The target is the XisI protein from Spirosoma.

Target sequence: MDTVSHYRQLIRHQLTEYASYSVGQPVRDDVVFDSDRDRYMLVSMGWDGLKHIVQPIIRIDIIDEKVWVQEDNTDRSVTDALVAAGIPKQAIVLGFHPEHLRQHTGYAVS

Starting binder, a 64-residue minibinder: MSKREEIIDLLELLITEGERFERKVKNAERTNGSSDTPESFENIYKQFQSKKDEILDSIEKVLQ

A model of the two together, with the target as the first chain:
């Protein structure tokens, strides 16, 4: 299995794990995977009282063989989970920071 | 990069982390049932404090 195929497996596994925490809740997290374009999302959907919730929680892209964490609004860092699963920090870009700030994070700039 | 520019970057990074902290708090209020909310806020707060400390350490290194 090549490196990018391994990243795809890890990303899908992690996001599915995050979705499992809300099964049966009125606001639940569901995954949306586009493996052909390497776009992976966790989205909160449901009702909080009268408020309709449709909100992206995690977005991860693979771009040029690197894992871009574009958004993470969770209480448990998906970036930390990806590192713990074996993705090296040099293969991860924190896309939720503008480029000029990424050099200070310990992850890849691009 | 000059020391001044590096410190400005680190301060902007702290501001960005503060904005992310606020969004995570709002998300925890919206998406979760009541039983996990106190632990979620504690985790979010600890993550932010850890990032703040890392950024302050970096600023101290620049000032050396």
């Amino acid at each position: 299995m090549d490196t990018v195929s391994h990243y795809r497996q890890l990303i899908r596994h992690q996001l599915t794990e995050y979705a499992s925490y809300s099964v049966g809740q009125p606001v639940r997290d569901d995954v949306v995977f586009d493996s052909d374009r390497d776009r992976y999302m966790l989205v909160s959907m449901g009702w909080d009282g009268l408020k309709h919730i449709v909100q992206p929680i995690i977005r991860i892209d693979i771009i040029d063989e690197k894992v871009w964490v574009q958004e993470d609004n969770t209480d448990r860092s998906v970036t930390d989970a990806l590192v713990a699963a074996g993705i090296p920090k040099q293969a991860i870009v924190l896309g939720f920071h503008p480029e000029h700030l990424r050099q200070h994070t310990g992850y890849a700039v691009s | 990069m000059s020391k001044r520019e590096e410190i400005i970057d680190l301060l902007e990074l702290l501001i960005t982390e503060g904005e992310r902290f606020e969004r995570k708090v709002k998300n925890a209020e919206r998406t979760n049932g009541s039983s996990d909310t106190p632990e979620s806020f504690e985790n979010i707060y600890k993550q932010f404090q850890s990032k703040k400390d890392e950024i302050l350490d970096s600023i101290e290194k620049v000032l050396q």

All structures and outcomes below come from computational prediction, and none has been confirmed by experiment.

The first mutant has isoleucine in place of Asp9, alanine in place of Glu17 and arginine in place of Lys24, all in the binder's first helix. In the starting design, which serves as the reference, Asp9 and Glu17 hydrogen-bond to target His104 and His97 respectively, and Lys24 rests against target Asn73. The mutant's affinity is estimated to be far lower than that of the reference. No reliable complex emerges, possibly because both histidines lose an acidic partner.

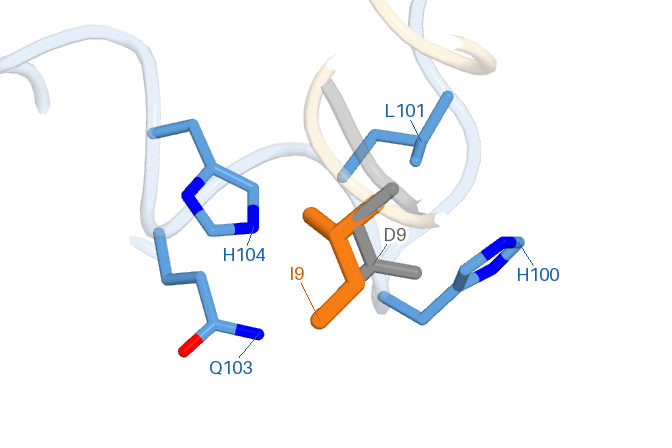
Isoleucine in place of Asp9, overlaid on the reference pose near target Leu101 and His104, with the old side chain gray, the new one orange and target residues blue. Here and below, any dashes link polar atoms that lie close in one sampled model; the discussion ignores those that don't recur across predictions.

The second mutant has isoleucine in place of both Leu10 and Glu12, arginine in place of Asn27 and tyrosine in place of Ser40. Leu10 touches target His104, while the other three hydrogen-bond to the target's His100, Asn73 backbone and Asp75, respectively. Together the edits are predicted to be strongly affinity-reducing. The binder cannot be placed with confidence; lost hydrogen bonds and added bulk could both contribute.

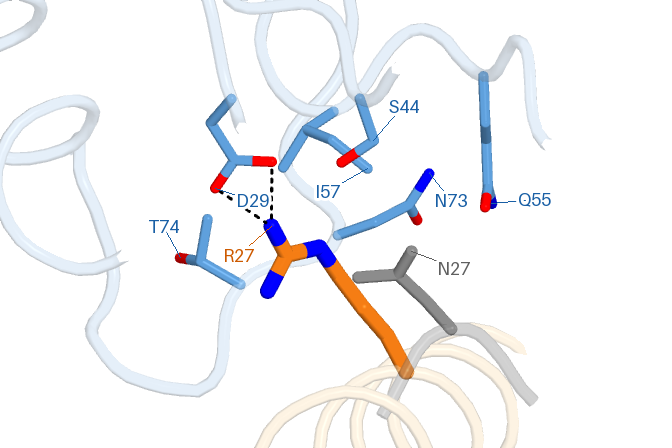
Arginine in place of Asn27, near target Gln55, Ile57 and Asn73.

The third mutant has glutamate in place of Asp9, methionine in place of Leu10 and isoleucine in place of Leu13. The original residues cover a helical patch of the target, Asp9 and Leu10 at His104, and Leu13 at His97, Leu101 and Thr105. These edits leave predicted binding essentially unchanged. The longer Glu9 adds a hydrogen bond to target Gln103, Met10 keeps the existing contact, and Ile13 trades target Thr105 for His104. Binder Glu12 loses its bond to target His100, so gains and losses may cancel.

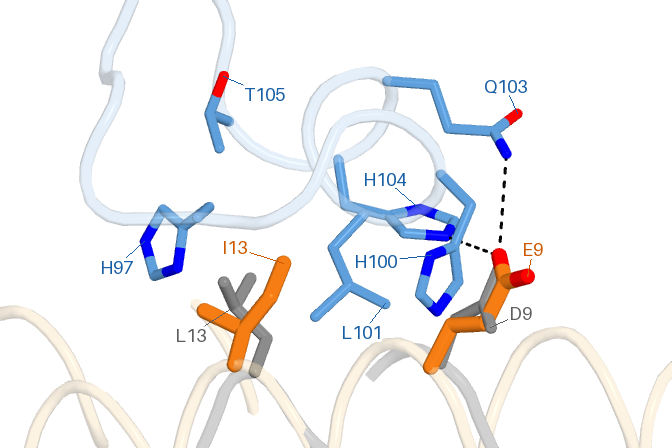
Glutamate in place of Asp9 and isoleucine in place of Leu13, beside target His97, Leu101, Gln103 and His104.

The fourth mutant has valine in place of Arg30, a first-helix residue that lies against target Ile53 and close to the like charge of target Lys51. It is predicted to bind about as well as the reference. Valine keeps the Ile53 contact and removes the repulsion, but binder Asn27 loses its backbone bond to target Asn73, perhaps offsetting any benefit.

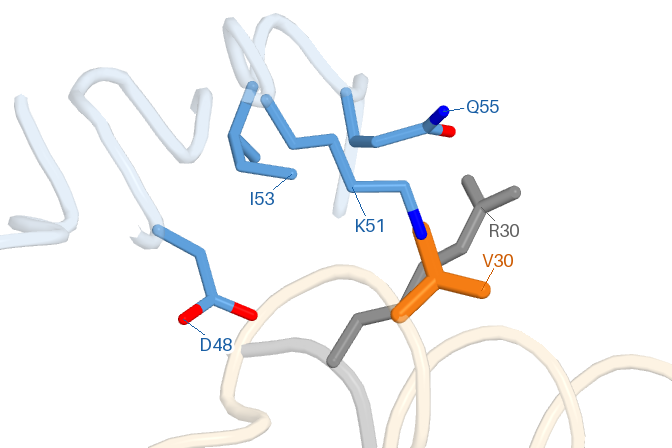
Valine in place of Arg30, near target Lys51 and Ile53.

The fifth mutant has tyrosine in place of Arg20, which leans on target Phe96 and hydrogen-bonds to the backbone of target Asp72. This binder is expected to engage the target less tightly than the reference does. Its position is uncertain, and a broad, rigid ring may fit poorly where a flexible chain lay.

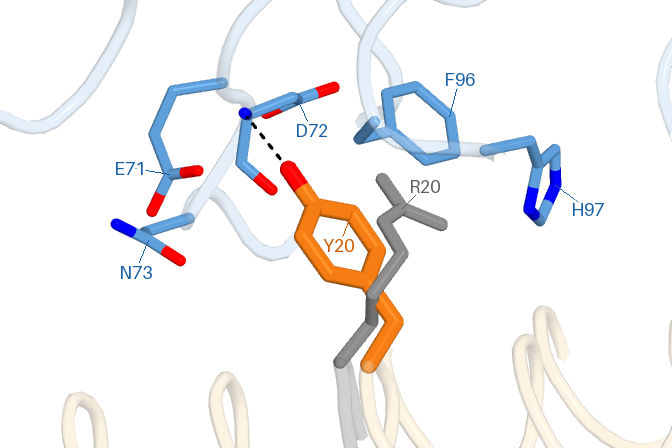
Tyrosine in place of Arg20, near target Asp72 and Phe96.

The sixth mutant has lysine in place of Arg30, again beside target Ile53 and Lys51. Incorporating it is not expected to alter affinity appreciably. Lysine retains the Ile53 contact without crowding Lys51, and binder Arg23 gains a contact with target Asn73. Since valine behaves similarly, charge at position 30 seems to matter little here.

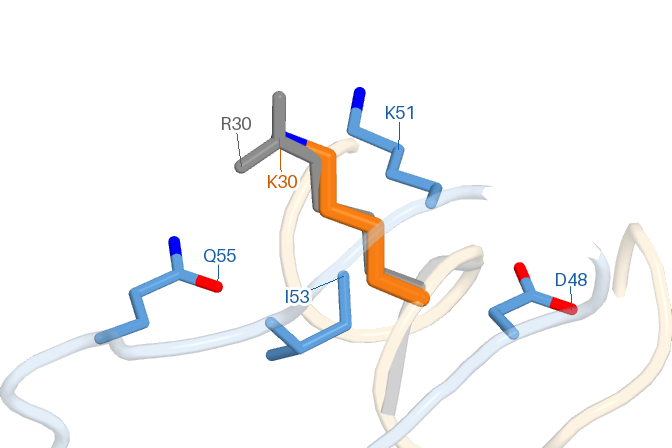
Lysine in place of Arg30, near target Lys51 and Ile53.

The seventh mutant has histidine in place of Thr16, tyrosine in place of both Arg20 and Ile44, and threonine in place of Gln47. Thr16 and Arg20 touch target His97 and Phe96, while Ile44 and Gln47, on the second helix, meet target Asp75. Its affinity is estimated to be lower than that of the reference. No dependable pose results, and Tyr20, already unfavorable alone, could suffice to explain this.

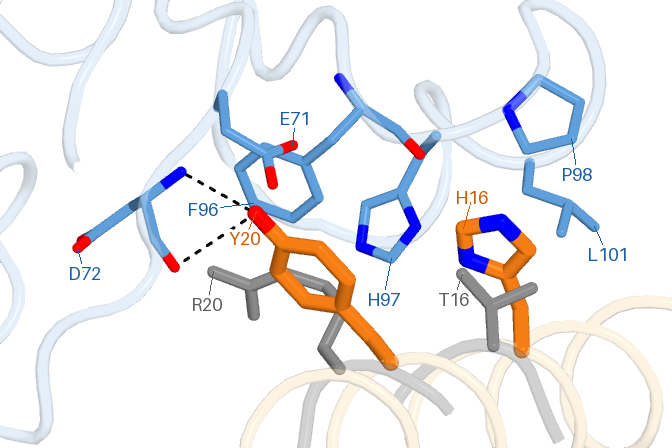
Histidine in place of Thr16 and tyrosine in place of Arg20, near target Asp72, Phe96 and His97.

The eighth mutant has serine in place of Asp9, phenylalanine in place of Leu10, histidine in place of Lys24 and methionine in place of Arg30. The first two positions contact target His104, and the others target Asn73 and Ile53. In the model, this is a strongly affinity-reducing combination. The binding mode is unresolved, though position 30 has been tolerant, which casts more suspicion on the other edits.

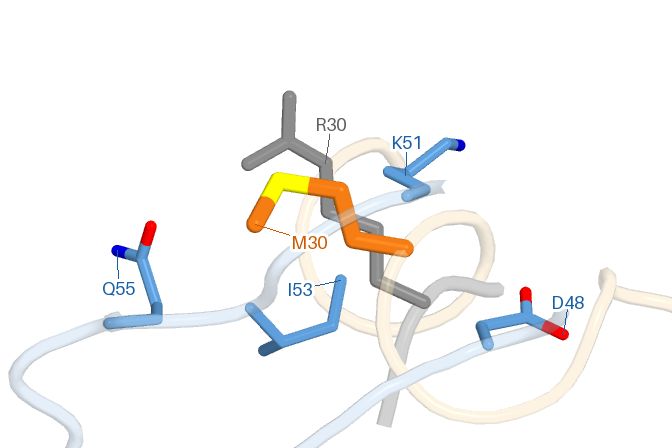
Methionine in place of Arg30, near target Lys51 and Ile53.

The ninth mutant has glutamine in place of Arg20, the partner of target Phe96 and the Asp72 backbone. The edit leaves computed binding about where it was. Gln20 keeps the Phe96 contact but drops the hydrogen bond, and binder Leu13 slips off target Leu101. Binder Lys24 appears to compensate, forming a salt bridge with target Asp72 and bonding to the backbone there and at Thr74.

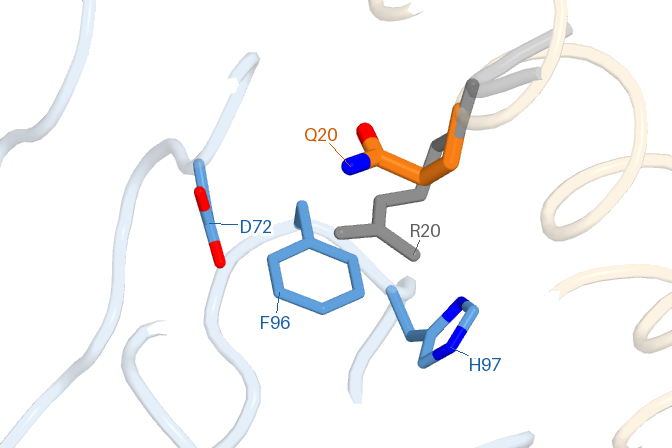
Glutamine in place of Arg20, near target Asp72, Phe96 and His97.

The tenth mutant has serine in place of Thr16, lysine in place of Arg23 and alanine in place of Arg30. The original side chains respectively touch target His97, form a salt bridge with target Glu71 and lie against target Ile53. The mutant is predicted to bind better, and it becomes the reference. Ser16 now hydrogen-bonds to His97, Lys23 keeps the salt bridge while reaching target Asn73, and Ala30 only grazes the surface. The new contacts may explain the gain, but no edit is isolated.

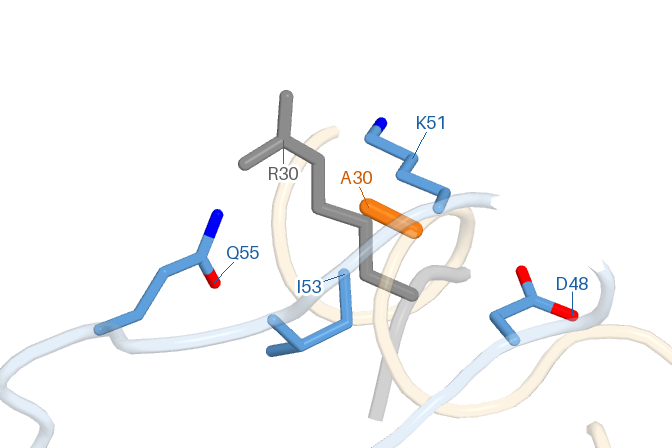
Alanine in place of Arg30, near target Asp48, Lys51 and Ile53.

The eleventh mutant has lysine in place of Asp9, methionine in place of Leu13 and arginine in place of Glu17. Asp9 and Glu17 bond to target His104 and His97, and Leu13 nestles against both rings. This binder is predicted to engage the target far less tightly than the reference does. It finds no convincing pose, plausibly because basic side chains cannot accept hydrogen bonds from histidine as the acids can.

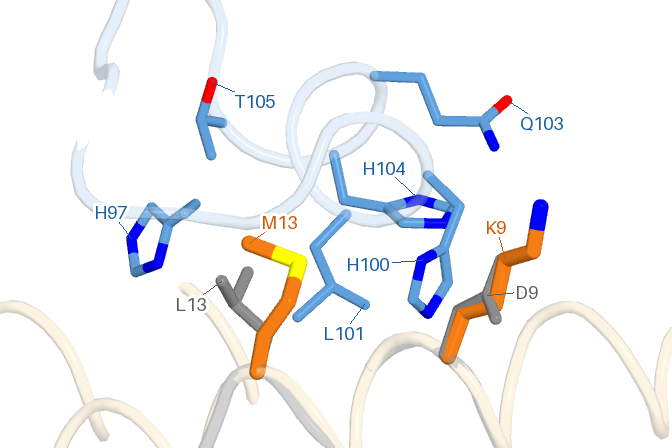
Lysine in place of Asp9 and methionine in place of Leu13, overlaid on the reference pose near target His97, Leu101 and His104.

The twelfth mutant has proline in place of Leu13, glutamate in place of Ser16 and arginine in place of Ala30. Leu13 and Ser16 both meet target His97, whereas Ala30 scarcely reaches the target. Incorporating these edits is expected to reduce affinity sharply. The complex is poorly defined, and proline is a likely cause, since it disrupts helices and removes leucine's packing surface.

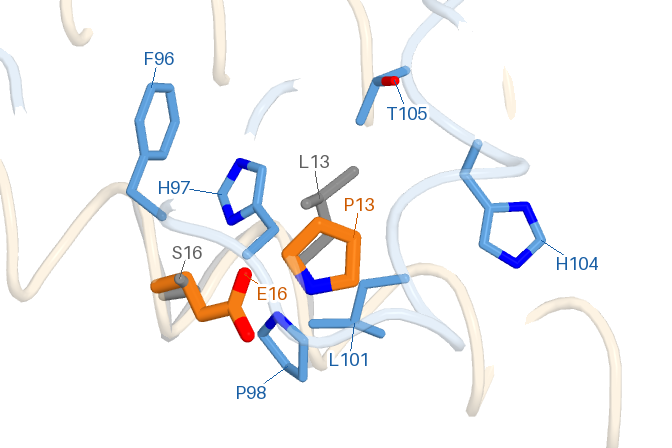
Proline in place of Leu13 and glutamate in place of Ser16, overlaid on the reference pose near target His97, Leu101 and Thr105.

The thirteenth mutant has aspartate in place of Glu6, glycine in place of Glu12, lysine in place of Arg20 and alanine in place of Ser40. Glu6 only brushes target His104, while the others hydrogen-bond to the target's His100, Asp72 backbone and Asp75. Affinity is estimated to be far below that of the reference. No trustworthy pose is obtained. Gly12 and Ala40 cannot make the former side-chain bonds, and glycine may also loosen the helix.

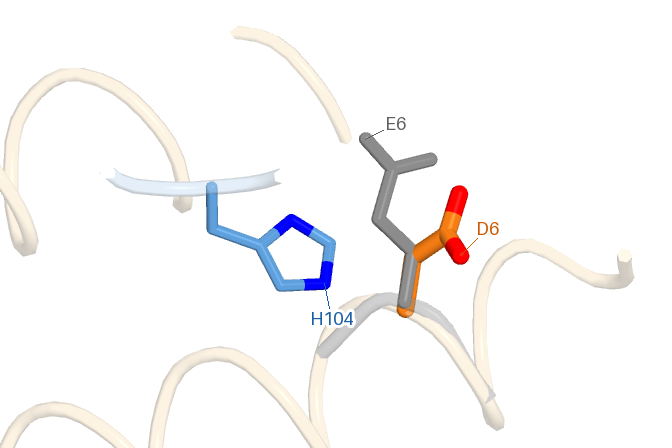
Aspartate in place of Glu6, overlaid on the reference pose near target His104.

The fourteenth mutant has valine in place of Asn27, which in the current reference makes only glancing contact with target Gln55, Ile57 and Asn73. This is predicted to be a strongly affinity-enhancing change, and the mutant becomes the reference. Val27 settles against Gln55 and Asn73, and binder Thr31 now meets target Ser44 and Gln55, although binder Arg20 loses its backbone bond to target Asp72. A compact nonpolar group probably seats this end of the helix more closely on the target's strands, without burying an unpaired amide.

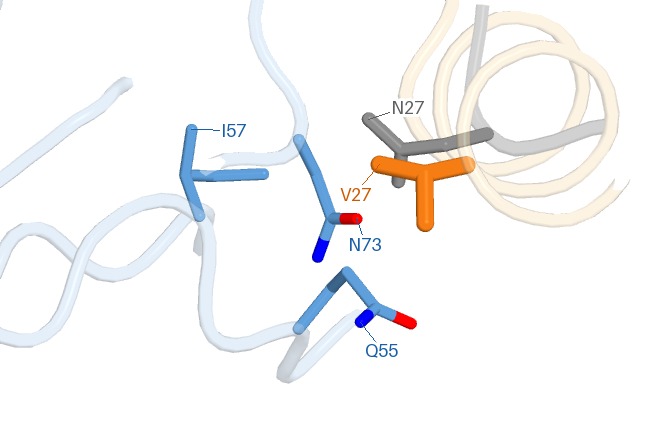
Valine in place of Asn27, beside target Gln55, Ile57 and Asn73.

The fifteenth mutant has lysine in place of both Arg20 and Glu29, alanine in place of Thr31 and histidine in place of Asn43. Arg20 touches target Phe96, Glu29 has no consistent partner, Thr31 meets target Ser44 and Gln55, and Asn43 bonds to target Asp75. The edits greatly weaken predicted binding. Lys20 keeps its contact and Lys29 still makes none, but Ala31 falls short of the target and His43 bonds to the Asp75 backbone without packing there. Thinner packing at both sites may be responsible.

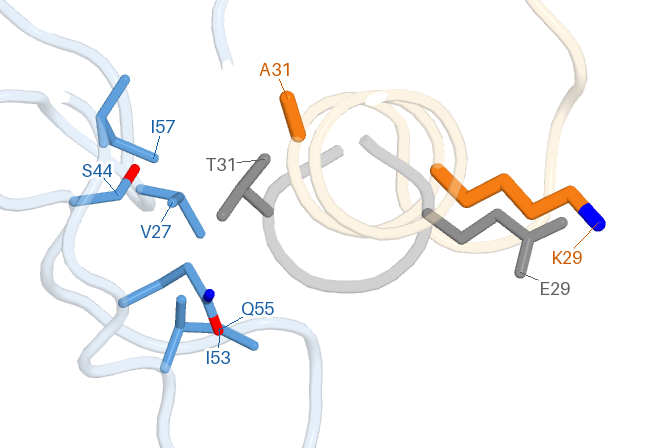
Alanine in place of Thr31 and lysine in place of Glu29, with target Ser44, Ile53, Gln55 and Ile57.

The sixteenth mutant has isoleucine in place of Leu13, histidine in place of Arg20, and leucine in place of both Val27 and Ile44. These positions contact the target at His97, Phe96, Gln55 and Asp75, respectively. The mutant is predicted to bind far worse. Both leucines keep their partners, but His20 leaves Phe96 to bond with target Asp72 and Asn73. Binder residues 13, 16 and 17 all lose hold of target His97, which may account for the decline. Ile13 was tolerated earlier, so it cannot simply take the blame.

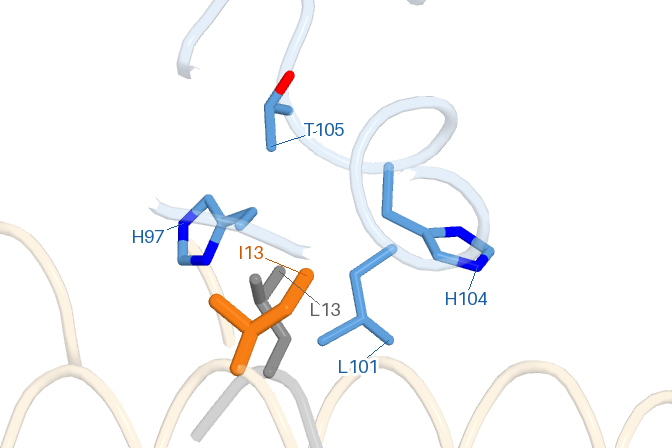
Isoleucine in place of Leu13, near target His97, Leu101, His104 and Thr105.

The seventeenth mutant has alanine in place of Met1, aspartate in place of Glu6, arginine in place of Lys23 and methionine in place of Lys24. The first two barely reach target His104, Lys23 pairs with target Glu71, and Lys24 touches target Asn73. This binder is expected to engage the target much less tightly than the reference does. Its placement is unreliable, and the known contacts offer no clear explanation.

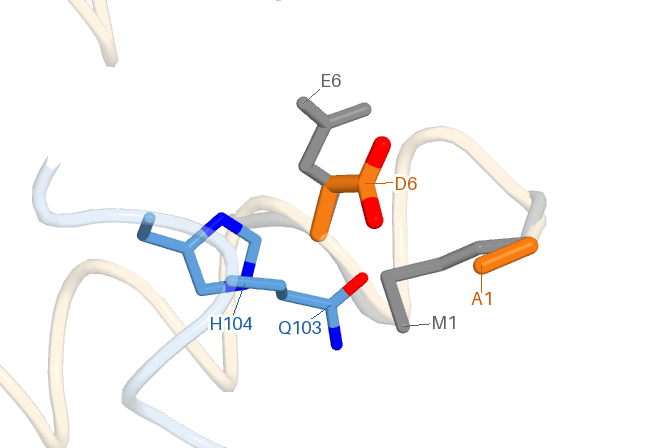
Alanine in place of Met1 and aspartate in place of Glu6, overlaid on the reference pose near target Gln103 and His104.

The eighteenth mutant has glutamate in place of Asp9, glutamine in place of Arg20, lysine in place of Ala30 and isoleucine in place of Thr31. Asp9 contacts target Leu101 and His104, Arg20 touches target Phe96, Ala30 skims target Ile53, and Thr31 meets target Ser44 and Gln55. Incorporating the edits is predicted to boost affinity, making this the reference. Glu9 extends to target His100 and Gln103, Gln20 holds Phe96, Lys30 lies on Ile53 and bonds to Gln55, and Ile31 covers Gln55 and target Ile57. Longer reach at both ends of the helix may help. The first three residues appeared in neutral mutants, but the background has changed, so Ile31 cannot be credited alone.

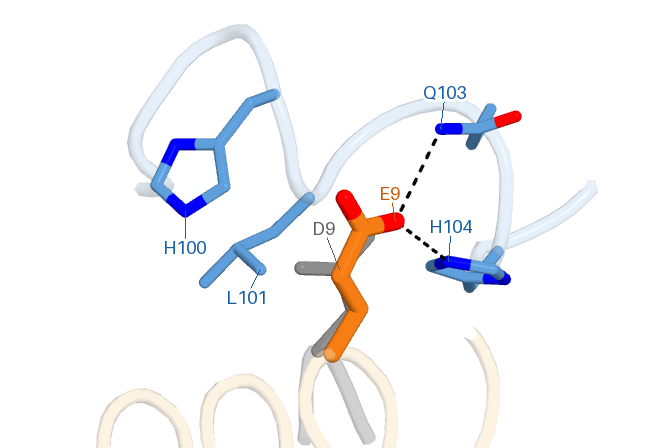
Glutamate in place of Asp9, beside target His100, Leu101, Gln103 and His104.

The nineteenth mutant has proline in place of Glu12, glycine in place of Ser16, isoleucine in place of Val27 and glutamate in place of Ser40. Val27 rests on target Gln55 and Asn73, and the others hydrogen-bond to target His100, His97 and Asp75. Affinity is estimated to be far lower than that of the reference. Ile27 preserves its contacts, but those hydrogen bonds all disappear. Proline and glycine probably also destabilize the first helix, while Glu40 sets one acid against another.

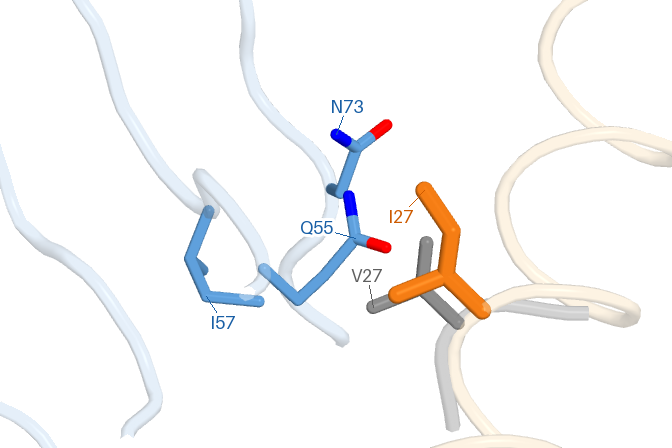
Isoleucine in place of Val27, beside target Gln55, Ile57 and Asn73.

The best design is the eighteenth mutant, which differs from the start at Glu9, Ser16, Gln20, Lys23, Val27, Lys30 and Ile31. It is predicted to bind far better than the starting design, with a confidently modelled interface.

Final sequence: MSKREEIIELLELLISEGEQFEKKVKVAEKINGSSDTPESFENIYKQFQSKKDEILDSIEKVLQ

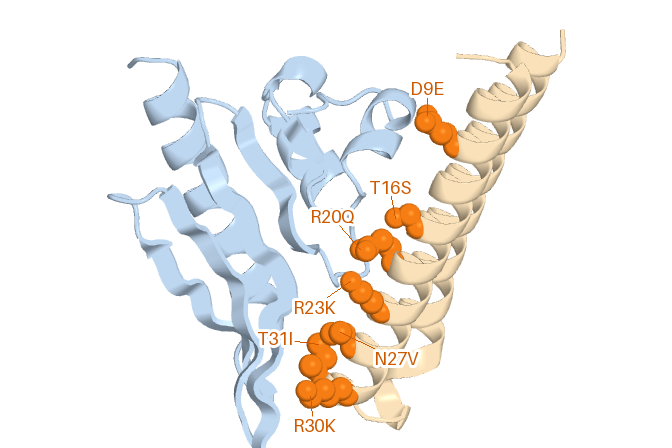
The final complex, with the target pale blue, the binder pale orange and side chains that differ from the start as orange spheres.

The predictions favor a binder whose first helix spans two regions of the target. At the patch formed by target His97, His100 and His104, they favor acidic residues at binder positions 9, 12 and 17, nonpolar packing at 10 and 13, and a small hydroxyl at 16. Near target Gln55, Ile57 and Asn73, they favor valine at 27, the only gain traced to a single edit, with isoleucine at 31 and a more permissive position 30. Between these regions, arginine or glutamine at 20 suits target Phe96. On the second helix, the favored designs keep Ser40, Asn43, Ile44 and Gln47 around target Asp75.

The predictions disfavor tyrosine at binder position 20. On the weaker evidence of combined edits, they also argue against proline or glycine in the first helix, replacing the acids that face the target's histidines, shrinking residue 31, and giving up the hydrogen bond from Ser40 to target Asp75.